# Redesigning a Minibinder Against BolA-like Protein 2

The target is BolA-like protein 2 from Lygus hesperus.

Target sequence: MAITAEHLHQVLHKGIKYNNLIIQDITNPNCGTSFNIYMCSPTFDSLNMVKRHRMVYSILENEMPNIHALTLKLWSTEEWPRNSASIPTHLLNSDYGPSNGQDSNM

Starting binder sequence: MLLDAKFKKEDGQLFGEVDVYDDDGNYLETAPGELLKLKKSDAVFLILFSADESKNESTAYPISKKDYEKLRKGPGRVKIKNNEASLIN

The two are predicted to dock like this:
Amino acid sequence: MAITAEHLHQVLHKGIKYNNLIIQDITNPNCGTSFNIYMCSPTFDSLNMVKRHRMVYSILENEMPNIHALTLKLWSTEEWPRNSASIPTHLLNSDYGPSNGQDSNM
Amino acid sequence: MLLDAKFKKEDGQLFGEVDVYDDDGNYLETAPGELLKLKKSDAVFLILFSADESKNESTAYPISKKDYEKLRKGPGRVKIKNNEASLIN
Repeated sequence: MAITAEHLHQVLHKGIKYNNLIIQDITNPNCGTSFNIYMCSPTFDSLNMVKRHRMVYSILENEMPNIHALTLKLWSTEEWPRNSASIPTHLLNSDYGPSNGQDSNM
Repeated sequence: MLLDAKFKKEDGQLFGEVDVYDDDGNYLETAPGELLKLKKSDAVFLILFSADESKNESTAYPISKKDYEKLRKGPGRVKIKNNEASLIN
């Protein structure tokens, strides 16, 4: 199964509530499937860095074996304003925006 | 990039501080690291976190199961090349 940004979006959408989600596909034809993921989530408000990253890697465990390189940038709601300034401007139009705050499609 | 890594079991995960060097062997920083073995597959990864915790950033580098088993048992030097991790002794 090819891993796409849309597939990752669907998996993350089911696994975690988020306010902002940007998935940058950096796959190079000469290397394996690669992504940068930027996420702001209220779930991270009470979690330290390691716990945030463990949570997201766990949500993506079925996808991880098919991803050659993955970088995560995971921010709380308080951290988003200052850290989002570091996101390349052209990627801001790719933000999926808030999840609906519930898993009604489940 | 070169890493001197020693992991110990913490909360059922292999975690430790990793000394990071450039390719010339110059020390750059010390950052948190983790060896991640996925429960549903044989895939293993070296996770390198940002030394600046306020950035809340990590990168997952695939590593061979052979190298994972060696790092699980003791310290080692790891080369990161082409987004892959390999033990270089």

The structures and the changes in binding described here were all computed by a prediction model; none was measured in the laboratory.

1. The first mutant carried two substitutions, F49H and E53T. In the starting binder, Phe49 sat on strand 5 and packed against Met49, Val50 and His53 of a target helix, while Glu53, in the loop that follows, rested on the same Met49. Introduced into this binder, the pair was predicted to be a neutral change for binding, so the starting design was kept. His49 still lay against Met49 and His53 but lost Val50, and Thr53 kept its contact with Met49. Binder Pro32 also came to touch Met49. Histidine is aromatic like phenylalanine, which may be why much of the packing survived.

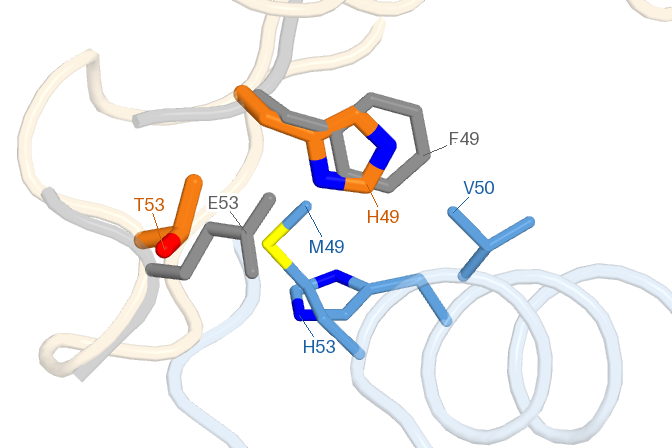
Binder substitutions F49H and E53T near target Met49, Val50 and His53, with the old side chains in gray, the new ones in orange and the target's residues in blue. Here and below, any dashes link polar atoms that lie close in one sampled model; the text follows the consensus of the predictions, so the two can differ.

2. The second mutant combined K55N and S58R. Lys55, in the loop before strand 6, made a hydrogen bond through its backbone to target Trp75. Ser58, on strand 6, hydrogen-bonded to target His53 and Tyr57, packed against His53, and paired backbone to backbone with Leu72. The predicted binding call for the two together was a loss, and a large one; the starting design remained the best design so far. The model could not place either new residue reliably against the target, so no new contacts can be read. Arginine is far bulkier than serine and is charged, which may have made it hard to fit there, but the two substitutions were not separated.

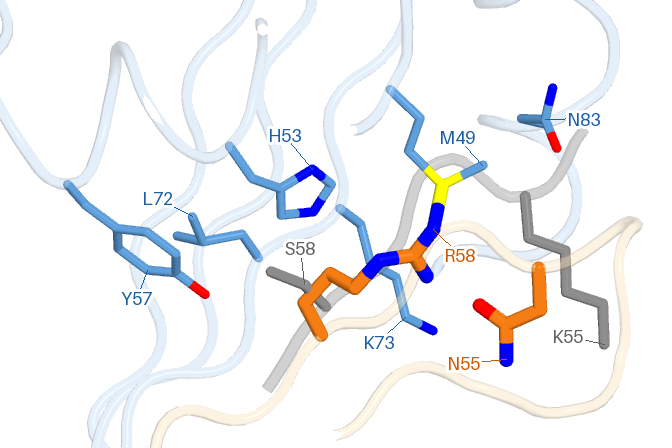
Binder substitutions S58R and K55N, shown with target Met49, His53, Tyr57, Leu72, Lys73 and Asn83.

3. The third mutant had a single substitution, K40E. Lys40 lay in the loop between strands 4 and 5, where its positive charge formed a salt bridge with target Glu61. It was K40E that was being evaluated, and the resulting binder was predicted to be about as tight a binder of the target as the best design so far, which did not change. Glu40 made no lasting contact with the target, as might be expected when two negative charges face each other. The original salt bridge therefore seems to have contributed little to the predicted binding.

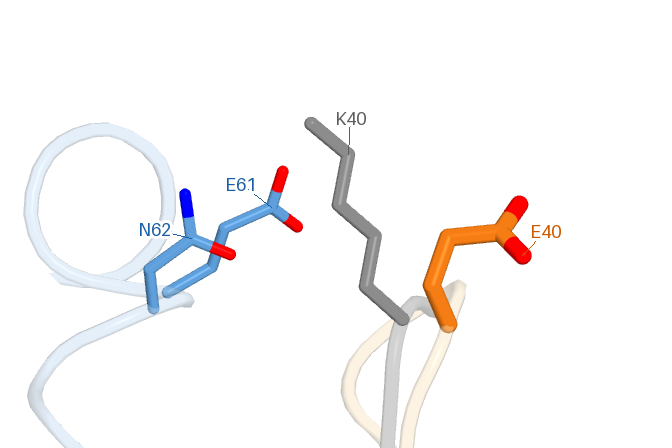
Binder substitution K40E beside target Glu61 and Asn62.

4. The fourth mutant joined A43R to F49N. Ala43, in the loop before strand 5, packed against target Pro65; Phe49 covered Met49, Val50 and His53. Introduced into this binder, the pair was predicted to be a setback for binding, and it was not carried forward. Arg43 stayed on Pro65 and added side-chain hydrogen bonds to the backbone of Pro65 and Ile67. Asn49 hydrogen-bonded to His53 but kept only Met49 as a packing partner, and binder Glu53 lost its contact with Met49. The likelier reason is the exchange of a large nonpolar ring for a small polar group, though the pair was tested only together.

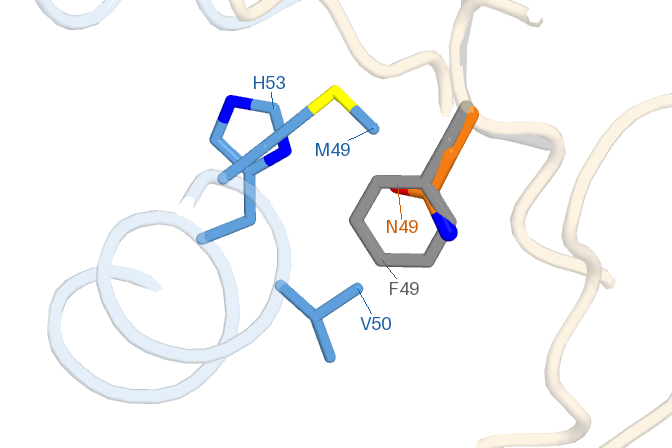
Binder substitution F49N facing target Met49, Val50 and His53.

5. The fifth mutant carried E57P and E84Q. Glu57, on strand 6, lay along target Thr71 and Lys73; Glu84, on strand 8, touched target His68. The binding call for this pair was predicted to be a loss, again a large one, and the starting design was kept. Pro57 held on to Lys73 only, while Gln84 still touched His68. Nearby, binder Asn56 lost its backbone pairing with target Leu74 and its hydrogen bond to Glu79, and Glu53 lost Met49, although binder Gln13 gained a hydrogen bond to Arg54. Proline has no backbone N–H to offer and often disturbs strands, so it may have upset the pairing next to it.

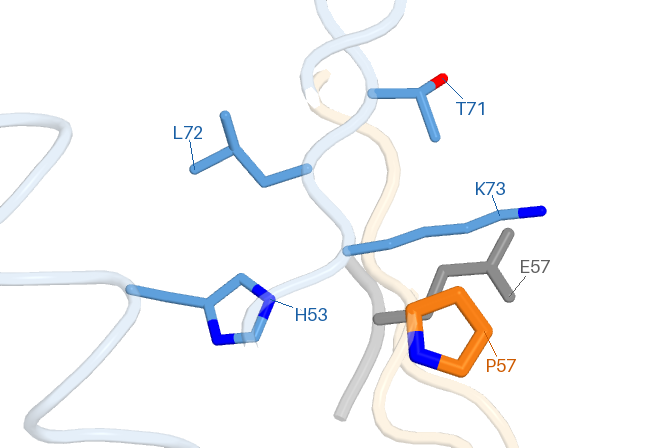
Binder substitution E57P beside target His53, Thr71, Leu72 and Lys73.

6. The sixth mutant held K39R and S41T, both in the loop between strands 4 and 5. Lys39 made only marginal contact with target Glu61, and Ser41 only marginal contact with Pro65. It was K39R with S41T that was being evaluated, and the resulting binder was predicted to be about as tight a binder of the target as the best design so far; the starting design stayed in place. Arg39 remained at the margin of Glu61, whereas Thr41 now packed against Pro65. Binder Pro62 lost its contact with His68. Both substitutions were mild, one keeping the positive charge and the other the hydroxyl, which fits the small effect.

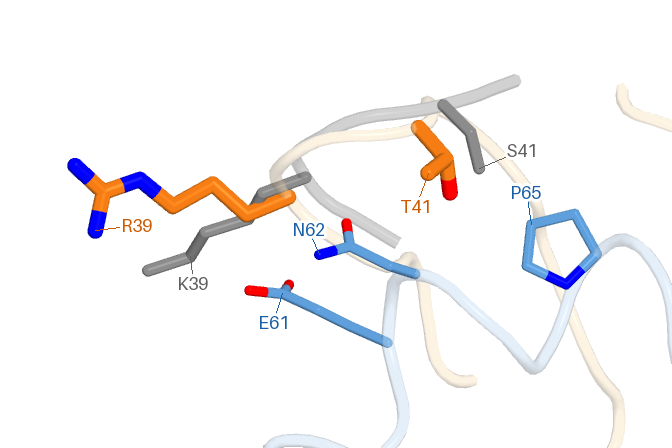
Binder substitutions S41T and K39R near target Glu61, Asn62 and Pro65.

7. The seventh mutant paired A43G with A60G. Ala43 packed against target Pro65. Ala60, on strand 6, packed against Tyr57 and paired backbone to backbone with Leu70. Introduced into this binder, the two substitutions were predicted to be a large setback for binding, so neither was kept. Gly43 no longer had a lasting contact with the target, and Gly60 kept its backbone pairing but lost Tyr57. Glycine has no side chain to pack and makes a strand more flexible, either of which might have contributed; this mutant alone cannot say which position mattered more.

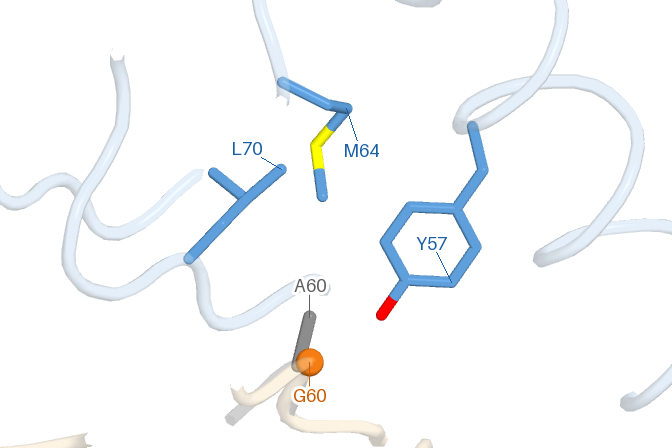
Binder substitution A60G beside target Tyr57, Met64 and Leu70.

8. The eighth mutant combined A43G with V44A. Ala43 again began against target Pro65, while its neighbor Val44, at the start of strand 5, had no lasting contact with the target. The binding call for the pair was predicted to be a gain, and this mutant became the best design so far, carrying Gly43 and Ala44 forward. Neither new residue touched the target steadily. Instead, the backbones of binder Lys39 and Lys40 now hydrogen-bonded to target Glu61. Smaller side chains may have let the loop settle closer, but which substitution was responsible was not tested.

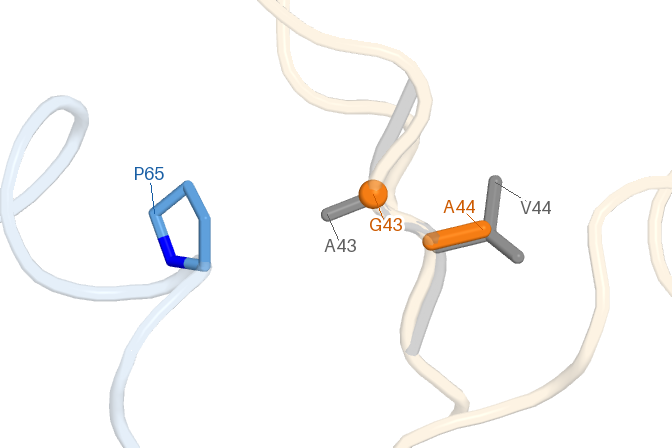
Binder substitutions A43G and V44A near target Pro65.

9. The ninth mutant added Q13F and F45Y. Gln13, on strand 3, packed against target Arg54, and Phe45, on strand 5, packed against Met64. It was this pair that was being evaluated, and the resulting binder was predicted to be a tighter binder of the target than the best design so far; both substitutions were carried forward. Phe13 still lay on Arg54. Tyr45 stayed on Met64 and added a side-chain hydrogen bond to that residue's backbone. Binder Leu36 also reached Met64, and the side chain of Ser41 hydrogen-bonded to Asn62 and to the backbone of Glu61. Tyrosine keeps the aromatic ring and adds a hydroxyl, a plausible source of part of the gain.

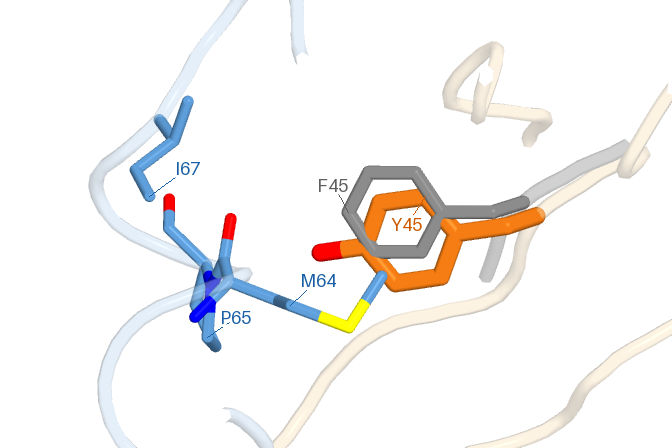
Binder substitution F45Y beside target Met64, Pro65 and Ile67.

10. The tenth mutant carried K40R and N56V. Lys40 packed against target Glu61 and hydrogen-bonded to it through its backbone. Asn56, in the loop before strand 6, hydrogen-bonded to Arg52 and Glu79 through its side chain and to His53 through its backbone, paired with the backbone of Leu74, and packed against Trp75. Introduced into this binder, the pair was predicted to be a large setback for binding and was dropped. Arg40 only grazed Asn62. Val56 packed against Met49, Arg52, Leu74 and Trp75 and kept the Leu74 pairing, but its other hydrogen bonds were gone. Valine's side chain cannot hydrogen-bond, a likely part of the loss. Contacts from binder Glu34, Leu36 and Ser41 also weakened.

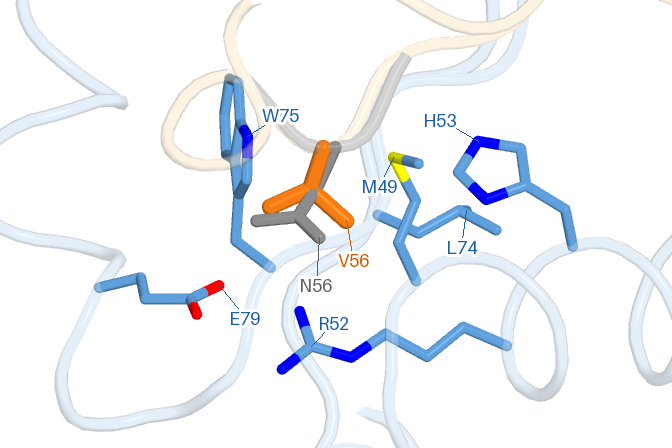
Binder substitution N56V with target Met49, Arg52, His53, Leu74, Trp75 and Glu79.

11. The eleventh mutant had one substitution, F49L. Phe49 was still on strand 5, against target Met49, Val50 and His53. The binding call for F49L was predicted to be essentially no change, and the best design so far kept its phenylalanine. Leu49 packed against the same three residues, and binder Asn56 newly touched Met49. Leucine is also large and nonpolar, which probably explains why it served about as well.

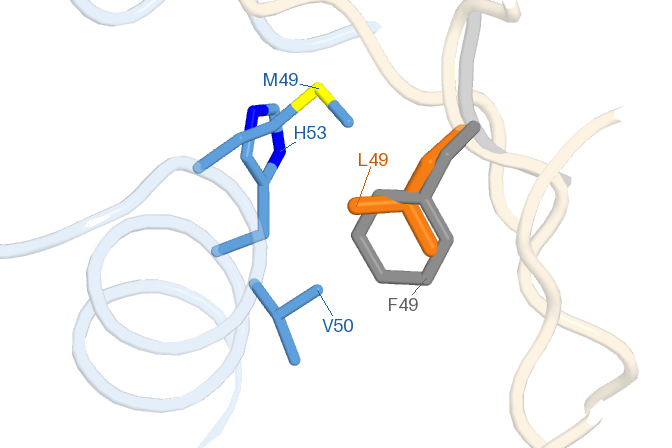
Binder substitution F49L against target Met49, Val50 and His53.

12. The twelfth mutant also had one substitution, N56S. Asn56 held the contacts described above, with Arg52, His53, Leu74, Trp75 and Glu79 of the target. It was N56S that was being evaluated, and the resulting binder was predicted to be a tighter binder of the target than the best design so far, so Ser56 was carried forward. Ser56 kept the hydrogen bonds to Arg52 and His53 and the pairing with Leu74, and its side chain added a hydrogen bond to the Leu74 backbone. It gave up Glu79 and Trp75, while the backbone of binder Ser54 now hydrogen-bonded to Asn83. Serine is small yet still polar, which may suit this crowded, hydrogen-bonded spot.

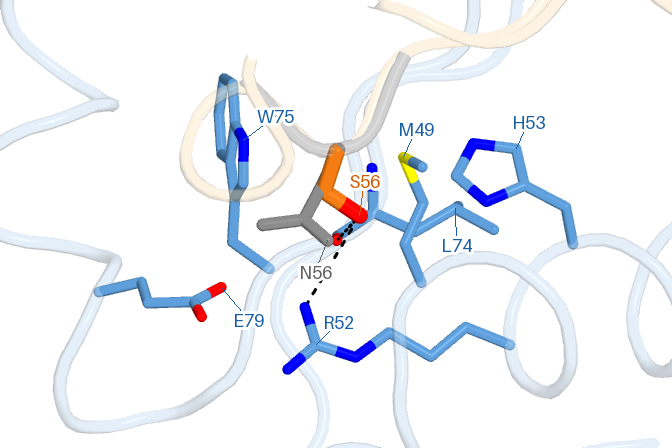
Binder substitution N56S with target Met49, Arg52, His53, Leu74, Trp75 and Glu79.

13. The thirteenth mutant joined P32F to S41T. Pro32, on strand 4, was only at the edge of target Met49. Ser41 hydrogen-bonded to Asn62 and packed against Pro65. Introduced into this binder, the pair was predicted to be a setback for binding, and the best design so far was unchanged. Phe32 found no lasting contact, and Thr41 kept Pro65 but lost Asn62. Binder Ser56 also lost its hydrogen bond to Arg52, though Asn83 of the binder gained packing against His68. The lost hydrogen bonds may account for the result, but the substitutions were not separated.

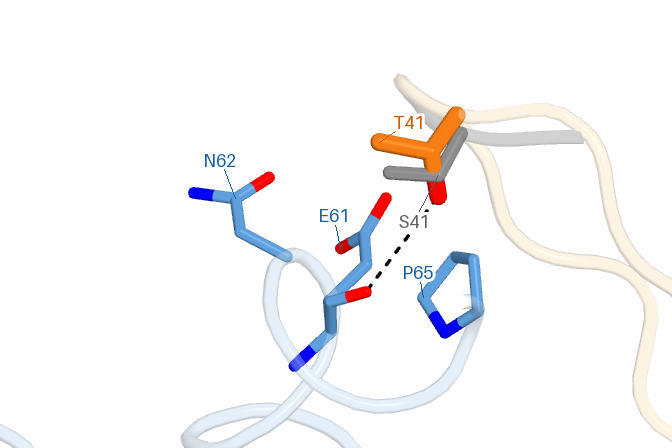
Binder substitution S41T near target Glu61, Asn62 and Pro65.

14. The fourteenth mutant combined F13Y and A60E. Phe13 packed against target Arg54; Ala60 packed against Tyr57 and paired with the backbone of Leu70. The binding call for the pair was predicted to be a loss, and a large one, so neither was kept. Tyr13 still lay on Arg54. Glu60 kept the backbone pairing, packed against Tyr57, Met64 and Leu70, and added a side-chain hydrogen bond to the Leu70 backbone. Counted as contacts, this looks richer, so the contacts do not explain the loss; the cost of placing a charge among largely nonpolar neighbors is one possibility.

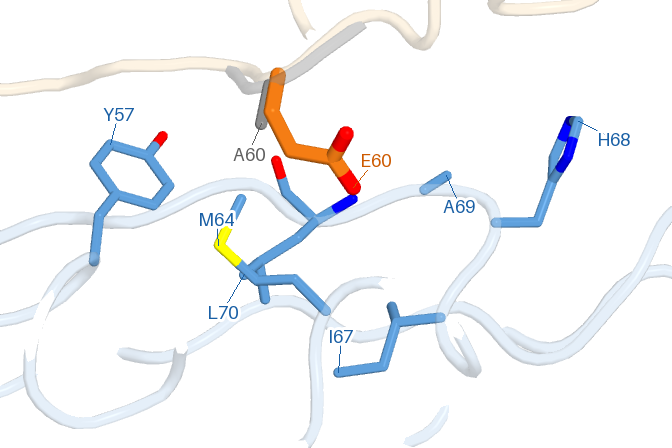
Binder substitution A60E with target Tyr57, Met64, Ile67, His68, Ala69 and Leu70.

15. The fifteenth mutant had a single substitution, E34W. Glu34, on strand 4, packed against target Arg54 and formed a salt bridge with it. It was E34W that was being evaluated, and the resulting binder was predicted to be a looser binder of the target than the best design so far, which kept Glu34. Trp34 packed against both Arg54 and Tyr57, but binder Ser56 lost its hydrogen bond to Arg52. Tryptophan has no negative charge to pair with arginine, and its extra packing apparently did not make up for that.

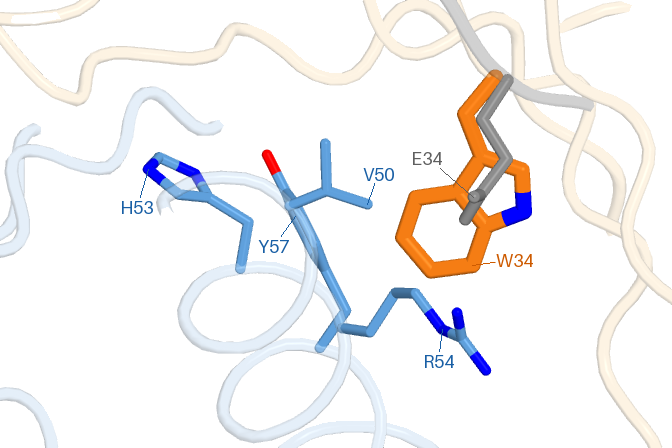
Binder substitution E34W beside target Val50, His53, Arg54 and Tyr57.

16. The sixteenth mutant had a single substitution, S50F. Ser50, in the loop after strand 5, came only slightly into contact with target Met49. Introduced into this binder, S50F was predicted to be a large setback for binding and was not kept. Phe50 touched Met49 no more than serine had. Around it, binder Glu53 lost Met49, and the backbone hydrogen bonds from Ser54 to Asn83 and from Lys55 to Trp75 disappeared, while Ser56 gained contact with Trp75. The bulky ring may have displaced the loop.

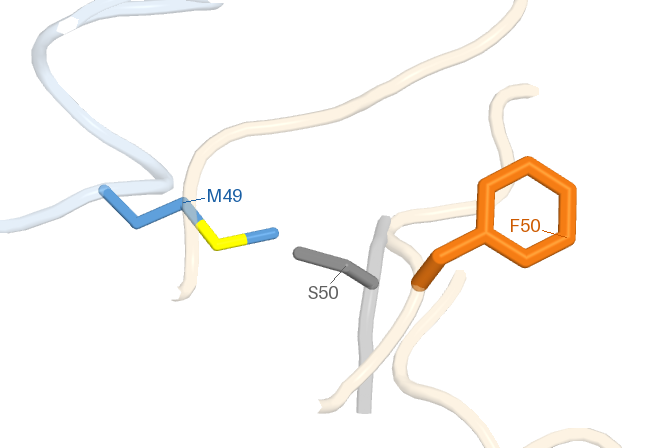
Binder substitution S50F near target Met49.

The best design overall was the twelfth mutant, carrying Q13F, A43G, V44A, F45Y and N56S. It was predicted to bind far better than the starting design, though whether it binds in reality is unknown.

Final binder sequence: MLLDAKFKKEDGFLFGEVDVYDDDGNYLETAPGELLKLKKSDGAYLILFSADESKSESTAYPISKKDYEKLRKGPGRVKIKNNEASLIN

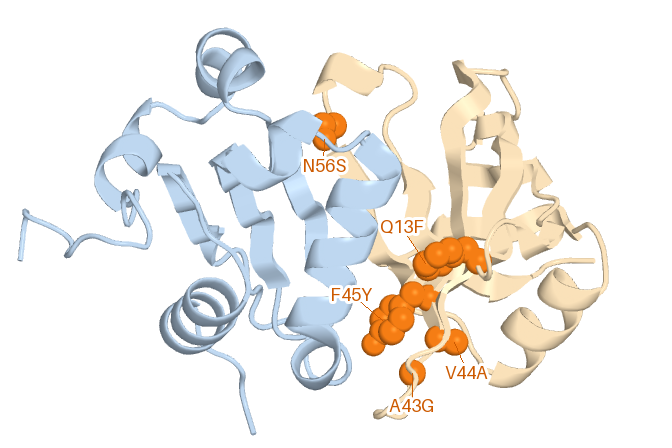
The whole final complex, with the target in pale blue, the binder in pale orange and the side chains that differ from the start as orange spheres.

**What this target wants from a binder**

The predictions favor a binder whose strand 6 pairs with the target strand running from Leu70 to Leu74. Within it, position 58 is best left as serine, and position 60 as alanine: both glycine and glutamate there came with large predicted losses, though each had a partner substitution. Proline at 57 is best avoided, with the same caution. Just before the strand, position 56 wants a small, polar side chain. Serine improved on asparagine by itself, whereas valine, tested alongside K40R, accompanied a large loss.

Against the target helix around Met49, Val50 and His53, position 49 wants a large nonpolar side chain; phenylalanine and leucine were predicted to be nearly equal. Position 34 should keep its negative charge opposite Arg54, since tryptophan alone was worse. Phenylalanine at 13 and tyrosine at 45 are favored as a pair, against Arg54 and Met64, but their separate shares are unknown.

In the loop facing Glu61 to Pro65, small residues at 43 and 44 are favored together, and backbone hydrogen bonds to Glu61 appear more useful than the salt bridge from Lys40, whose loss alone changed little. Bulk should be kept out of position 50, where phenylalanine alone was strongly unfavorable. Finally, extra contacts are not enough in themselves: Glu60 and Trp34 both gained packing in mutants predicted to bind less well.